An arginine projects from a strand of centromere protein M from Osteoglossocephalai, at a site flanked by a helix and a largely nonpolar loop. This protein is the target of a 66-residue minibinder.

Target sequence: MALLAPYSKIPEPNTATVLLVENEEKFQSKLADAIVKREKDVNVNVRLACRLPLPVENGETRPRVDLVVFIVNLLFERSLQVVENSLNHLSSDYFLGKVCFMVTDARCGALAQERLLSVKKLAASHRCPVICAEHQTEDGISMAASRLLTILKVSAGQSPLATTALYLSTLTRCTVPFELYED

Starting binder: MRSKVTVRIRPLADGYALLEIIEDDDDPGDNEKEYFRAPVSSRKVKFEPWDGRTYTVEFPFLEPPR

A model of the two together, with the target as the first chain:
């Protein structure tokens, strides 16, 4: 079975591709629209999928994917299960700063909070950031898009190399969900 | 095997358009989407959906008046 790998193709100049993976397909289109509308300096391409693996037939022609974002809806138990299964189809190279978890509905009661802890545990085991998104407000969607664009530019090499590792470390701490979901 | 590709084009401010590429394949519920923006002044845009083919779309917009 072919894995999705970040270095399978030569990157295009001033171009970055993010793959949004969401089984429920409730947020990804709104987020994609916001990402594309906000970024004017880098040619950003947003691709959507429900789960991994991607179709095998286009493996050799598949565009380079610089960042994979797993969107977990905490109201649905299956959402995290699908993400856990999808992770098995990523090359280990993605876990060097090219994967991000994004959660929705974190404030929807005790069960959502338990599932948030499960997502945080999963993300920590892969050293990936977790971002909480307020997906039902325009401000929340805009903030989520802005956070992802910052991560994407670093993961796609659109920043100076000397600051890339420092910038990623700073961004994961600054974008840690505590600022977005700890009310 | 060929996929159907649907292109939706929406004009944005500042002379850009947002493109939504929808690739339908034979499997229900396995639809892929792609979003990006391109300047209308280019009059054409090339893109590669998941099927790996290169497509060219001409913008339906006229050039702004001078």

All structures and binding changes here are computed, not measured in the lab.

At the start, the binder's third strand pairs with the target strand carrying that arginine, Arg47. Binder Leu18 rests on the helix, and binder Trp50 lies among target Leu19, Arg47, Leu54, Arg62 and Pro63. Each round mutates the template, the best binder so far, which is replaced only when a variant improves on it.

Round 1. Y35L/D51N probably leaves the binder holding the target less tightly. On the third strand, binder Tyr35 covers target Ser29, Ala32 and Leu48, while loop residue Asp51 only grazes target Asn58. The variant cannot be placed reliably. Leucine may be a poor substitute for the ring, though either mutation could be responsible.

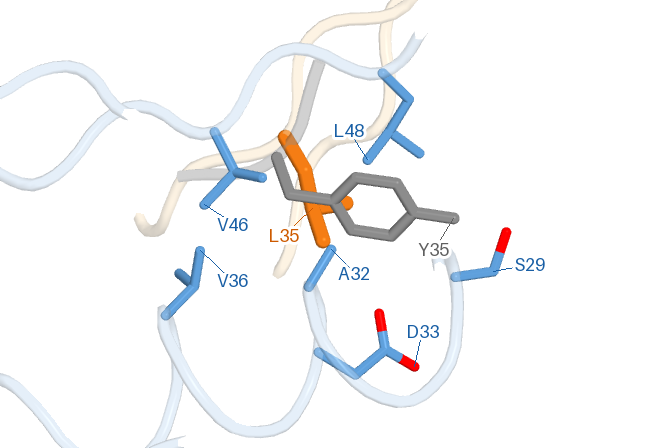
Y35L, with the old side chain gray, the new one orange, and target residues including Ser29, Ala32 and Leu48 blue. Throughout, dashed lines are the polar contacts of just the one model drawn; some don't hold up in repeat predictions, and the text doesn't count them.

Round 2. In the M1L/E34Q variant, the predicted hold is stronger, and this becomes the template. Binder position 1 makes no lasting contact either way. Gln34 gives up the glutamate's salt bridge to target Arg47, but still lies against it and also reaches Asn45. Binder Asp30 meets target Pro55. The salt bridge appears dispensable.

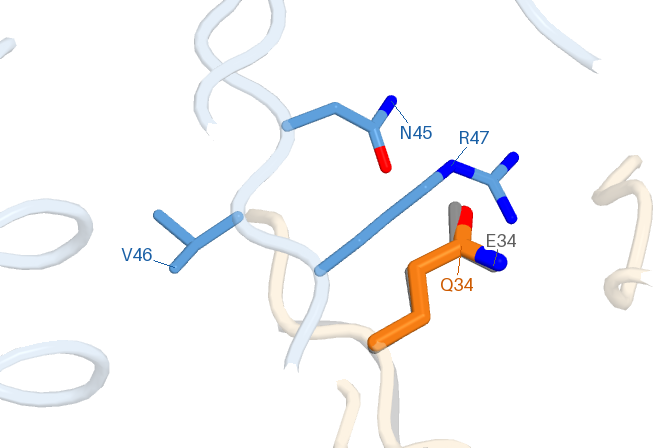
E34Q beside target Asn45, Val46 and Arg47.

Round 3. L18M/F36A modifies the binder, and its predicted affinity falls sharply. Leu18, on the second strand, sits against target Asp33, Val36 and Lys37, and Phe36, on the third, against target Asn45. No dependable pose emerges, perhaps because a flexible methionine and a small alanine together loosen this packing.

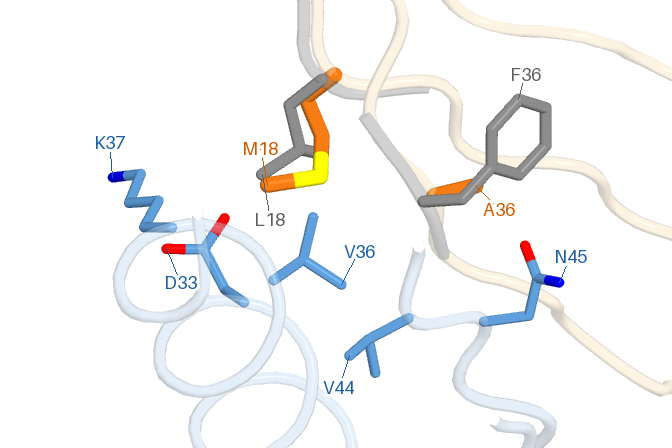
L18M/F36A near target Asp33, Val36, Lys37 and Asn45.

Round 4. For Q34D/E48W, the computed call is strongly unfavorable. Glu48, on the binder's fourth strand, has a salt bridge to target Lys9 and a backbone hydrogen bond to Arg47. Aspartate may be too short to keep Gln34's packing, or tryptophan too bulky, but the variant's placement is too uncertain to tell.

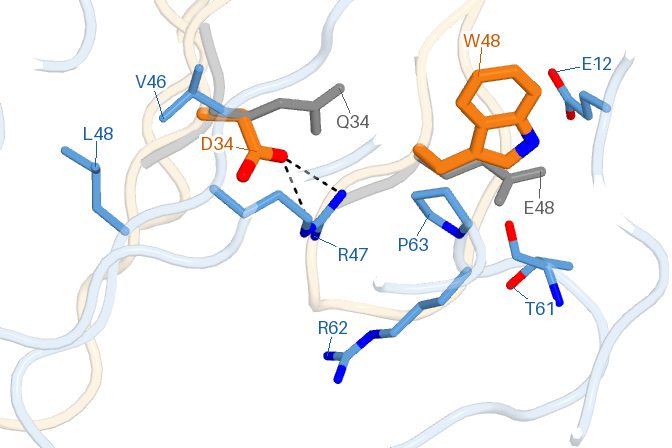
Q34D/E48W with target Arg47, Thr61, Arg62 and Pro63.

Round 5. Versus the template, F36M/R37A is predicted to bind about equally well. Met36 loses the ring's contact with target Asn45, while Ala37 still touches target Val36. New packing elsewhere, including binder Tyr16 against target Lys40, may compensate. Neither large side chain seems essential.

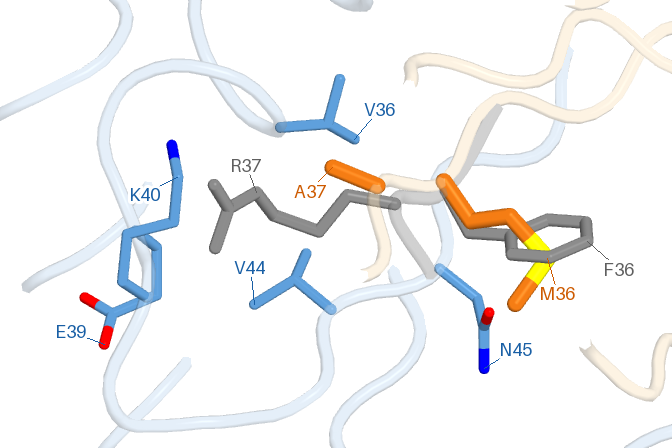
F36M/R37A near target Val36, Lys40, Val44 and Asn45.

Round 6. P28F/K33P is expected to leave binding far weaker. Binder Pro28 is in a loop with no regular contact, but Lys33 pairs backbone to backbone with target Leu48. Proline lacks an amide hydrogen and distorts strands, a plausible reason why no convincing complex forms.

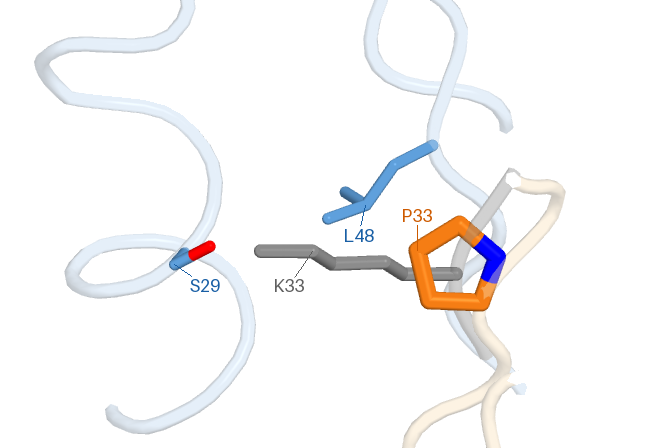
K33P opposite target Ser29 and Leu48.

Round 7. In the R37Q/E48L variant, the modelled hold is essentially unchanged. Gln37 adds hydrogen bonds to target Lys40 and the backbones of Val36 and Glu39. Leu48 trades the salt bridge with target Lys9 for contact with Pro63, keeping its backbone bond to Arg47. Added contacts need not bring a net gain.

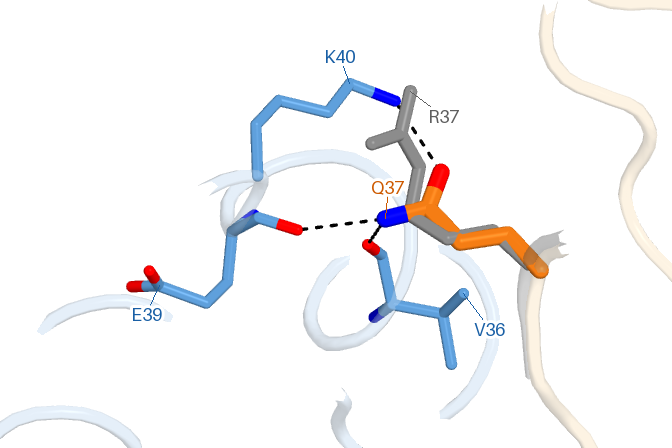
R37Q beside target Val36, Glu39 and Lys40.

Round 8. With K33E/E48F, predicted affinity falls. Glu33 keeps the strand pairing and adds a hydrogen bond to target Ser29. Phe48 loses the bridge to target Lys9 without gaining leucine's contact with Pro63, and binder Gln34 slips off target Asn45. These losses may outweigh the new bond.

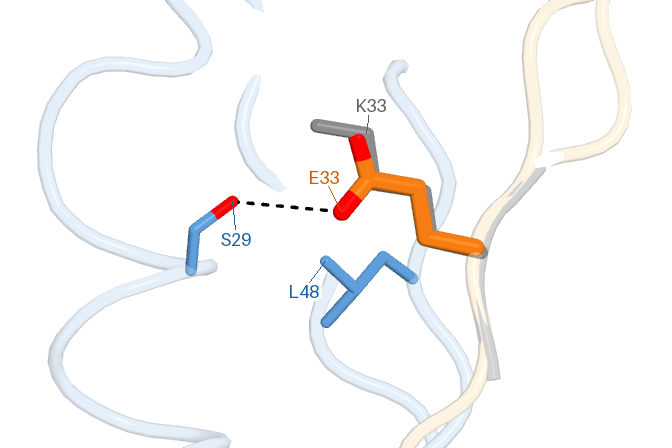
K33E opposite target Ser29 and Leu48.

Round 9. The computed verdict on D14L/F36W is strongly unfavorable. Leucine cannot make the salt bridge from binder loop residue Asp14 to target Lys40, and tryptophan may crowd the spot beside target Asn45. With no trustworthy pose, both explanations remain guesses.

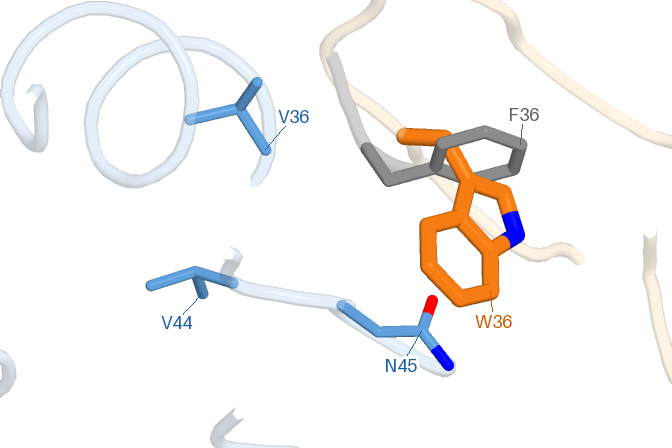
F36W near target Val36, Val44 and Asn45.

Round 10. Against the template, E48Q/P49K is predicted to bind better, and both mutations carry forward. Gln48 drops the bridge to target Lys9, keeps the backbone bond to Arg47 and settles against Pro63. Its strand neighbor at 49 stays marginal. Binder Arg37 gains hydrogen bonds to the backbones of target Lys37 and Glu39, while packing against target Asn45 and Pro55 is lost. The benefit may come from this broader adjustment.

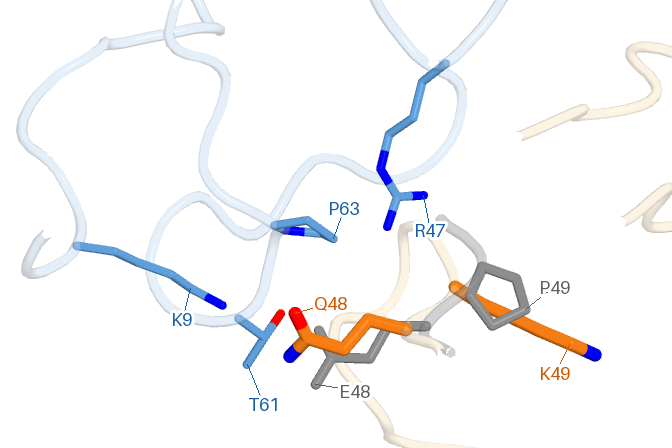
E48Q/P49K with target Lys9, Arg47, Thr61 and Pro63.

Round 11. Y35F/K49A probably leaves binding about as tight. Phe35 loses the hydroxyl's bond to target Ser29 but retains the ring's packing, and Ala49 is as peripheral as the lysine. The pose shifts, with binder Arg37 releasing the target backbone and Gln48 bonding to that of target Thr61.

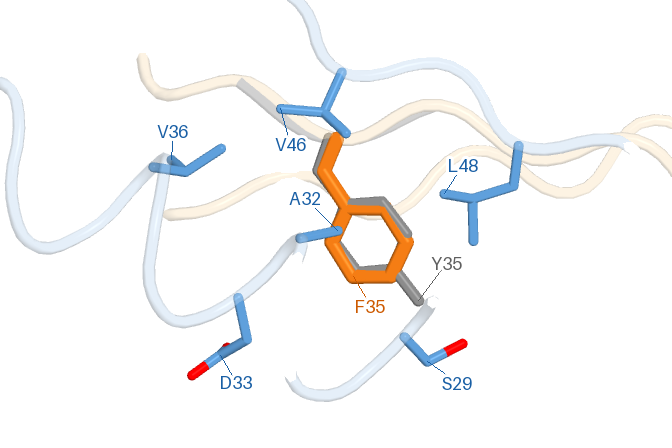
Y35F among target Ser29, Ala32 and Leu48.

Round 12. In the L18Y/K33M variant, the predicted hold is weaker. Met33 preserves the strand pairing. Tyr18 hydrogen-bonds to target Asp33 but leaves Lys37, and binder Arg37 loses its bonds to the helix backbone. Tyrosine may fit the helix less well than leucine, though its effect is not isolated.

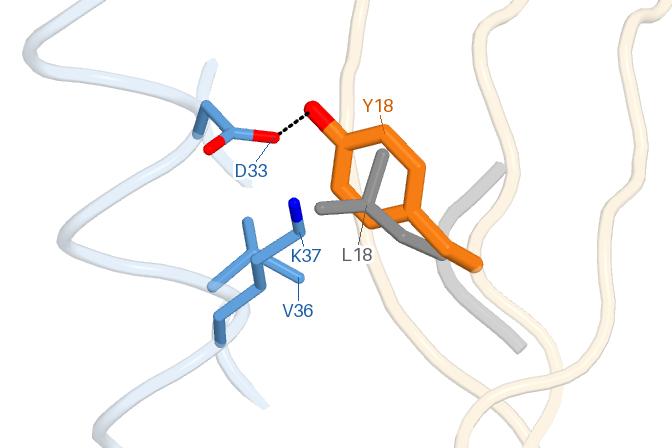
L18Y beside target Asp33, Val36 and Lys37.

Round 13. With Y35F/Q48E, computed affinity holds about steady. Phe35 again keeps the ring contacts. Glu48 restores the bridge to target Lys9 while still touching Pro63, suggesting that this charge pair adds little.

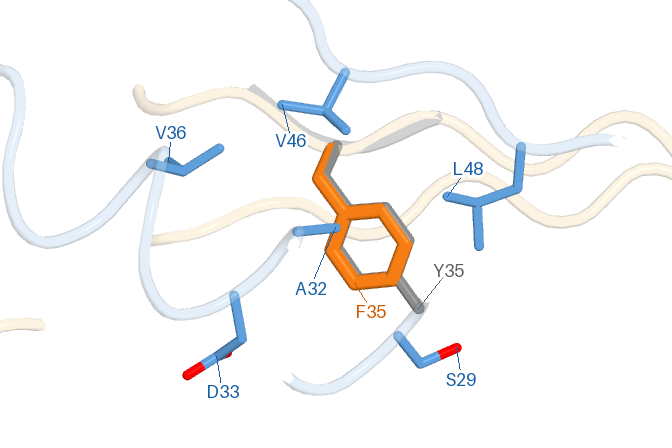
Y35F with target Ala32, Val46 and Leu48.

Round 14. For K33R/Y35F, the predicted effect is roughly neutral. Arg33 picks up a hydrogen bond to target Ser29 as position 35 gives one up. Both keep their backbone pairing with the target strand.

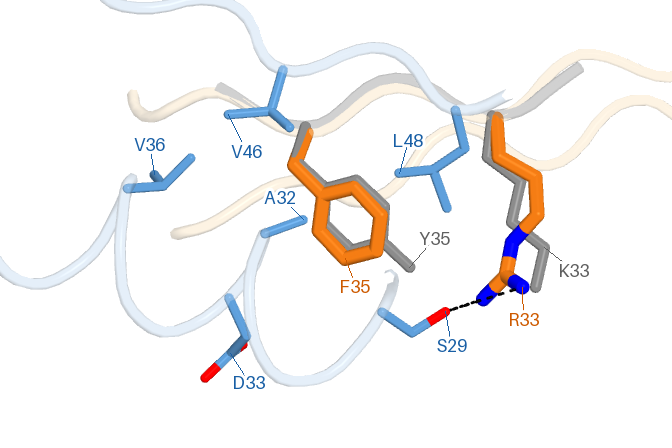
K33R/Y35F near target Ser29, Ala32 and Leu48.

Round 15. Compared with the template, Q34M/D51N is predicted to bind worse. Methionine lies against target Asn45 and Arg47 but cannot replace glutamine's hydrogen bond to Asn45. Asn51 keeps a backbone bond to target Thr61, while binder Arg37 loses bonds to the target backbone. Polarity at 34 may matter, but D51N also features in round 1 and could share the blame.

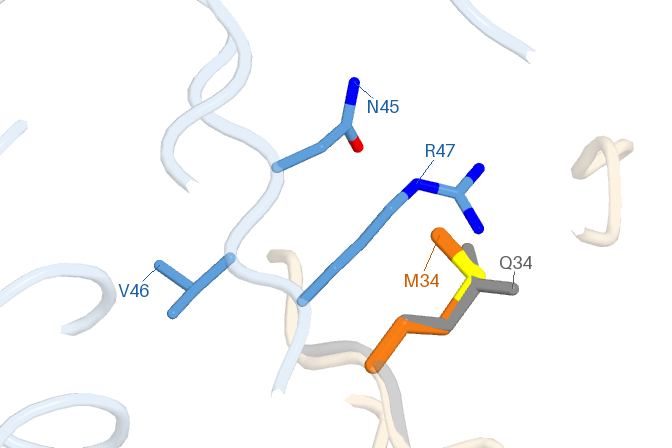
Q34M beside target Asn45, Val46 and Arg47.

Round 16. N31I/K33R probably leaves the binder holding about as tightly. Binder loop position 31 has no persistent contact before or after. Arg33 again reaches target Ser29, with no evident benefit.

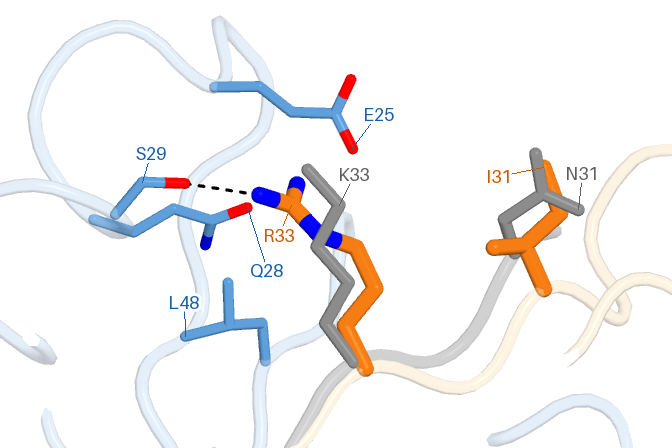
N31I/K33R with target Glu25, Gln28, Ser29 and Leu48.

Round 17. In the E23V/Y35F variant, the modelled hold is stronger, and it becomes the template. Phe35 packs as tyrosine does, without the bond to target Ser29. Position 23, on the binder's second strand, has no stable target contact, so the contacts do not explain the gain. The earlier neutral pairs containing Y35F point tentatively to valine, which generally favors strands.

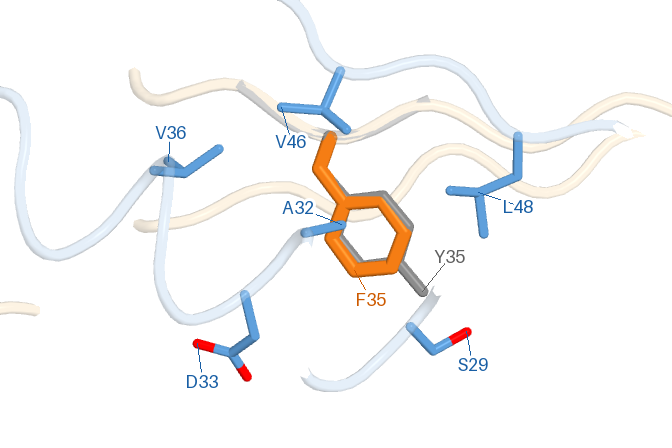
Y35F among target Ser29, Ala32, Val46 and Leu48.

Round 18. F35Q/F36T modifies the binder, and predicted affinity drops steeply, with no reliable pose. Binder Phe36 only brushes the target in this template, whereas Phe35 covers target Ser29, Ala32 and Leu48. Swapping the latter ring for a polar amide is the likelier cause.

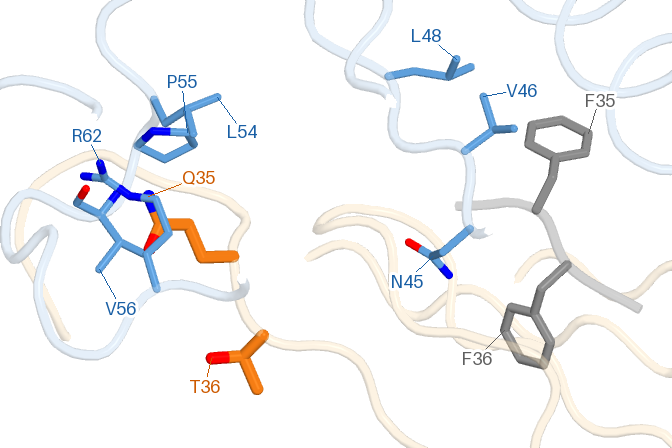
F35Q/F36T laid onto the template's pose, with target Asn45, Val46 and Leu48.

The best design is that of round 17, carrying M1L/E23V/E34Q/Y35F/E48Q/P49K. It is predicted to bind far better than the start, with a confidently modelled interface.

Final binder: LRSKVTVRIRPLADGYALLEIIVDDDDPGDNEKQFFRAPVSSRKVKFQKWDGRTYTVEFPFLEPPR

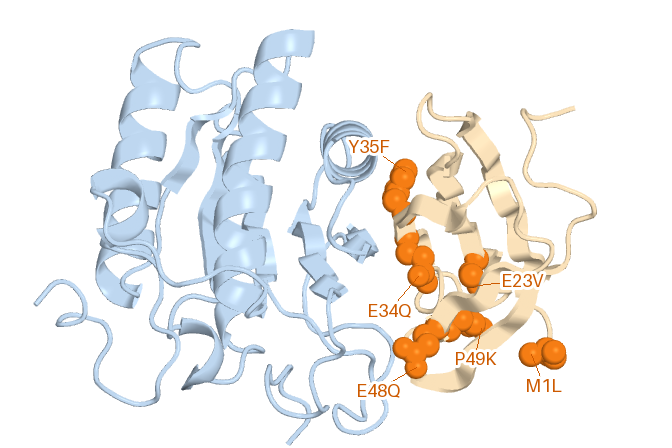
The final complex, with the target pale blue, the binder pale orange, and side chains that differ from the start as orange spheres.

The predictions favor a binder that extends the target's sheet, pairing binder positions 33 and 35 with the backbones of target Leu48 and Val46. Lysine or arginine suits 33, glutamine suits 34, and 35 appears to need an aromatic ring, with the hydroxyl optional. Around target Arg47, the favored design has a salt bridge from Glu32, a backbone bond from position 48 (glutamine or glutamate), and Trp50 set into the neighboring nonpolar patch. Along the helix, binder Leu18 supplies compact packing, Arg10 pairs with target Asp33, and Arg37 bonds to the backbone at the helix end, although it is replaceable in an earlier template. Binder Arg10, Glu32 and Trp50 are never mutated, so their roles rest on the modelled contacts alone.

The predictions disfavor variants with proline in the pairing strand, no ring at 35, methionine or tyrosine at 18, aspartate or methionine at 34, alanine, threonine or tryptophan at 36, or an aromatic residue at 48. Each of these warnings comes from paired mutations, so none convicts a single substitution.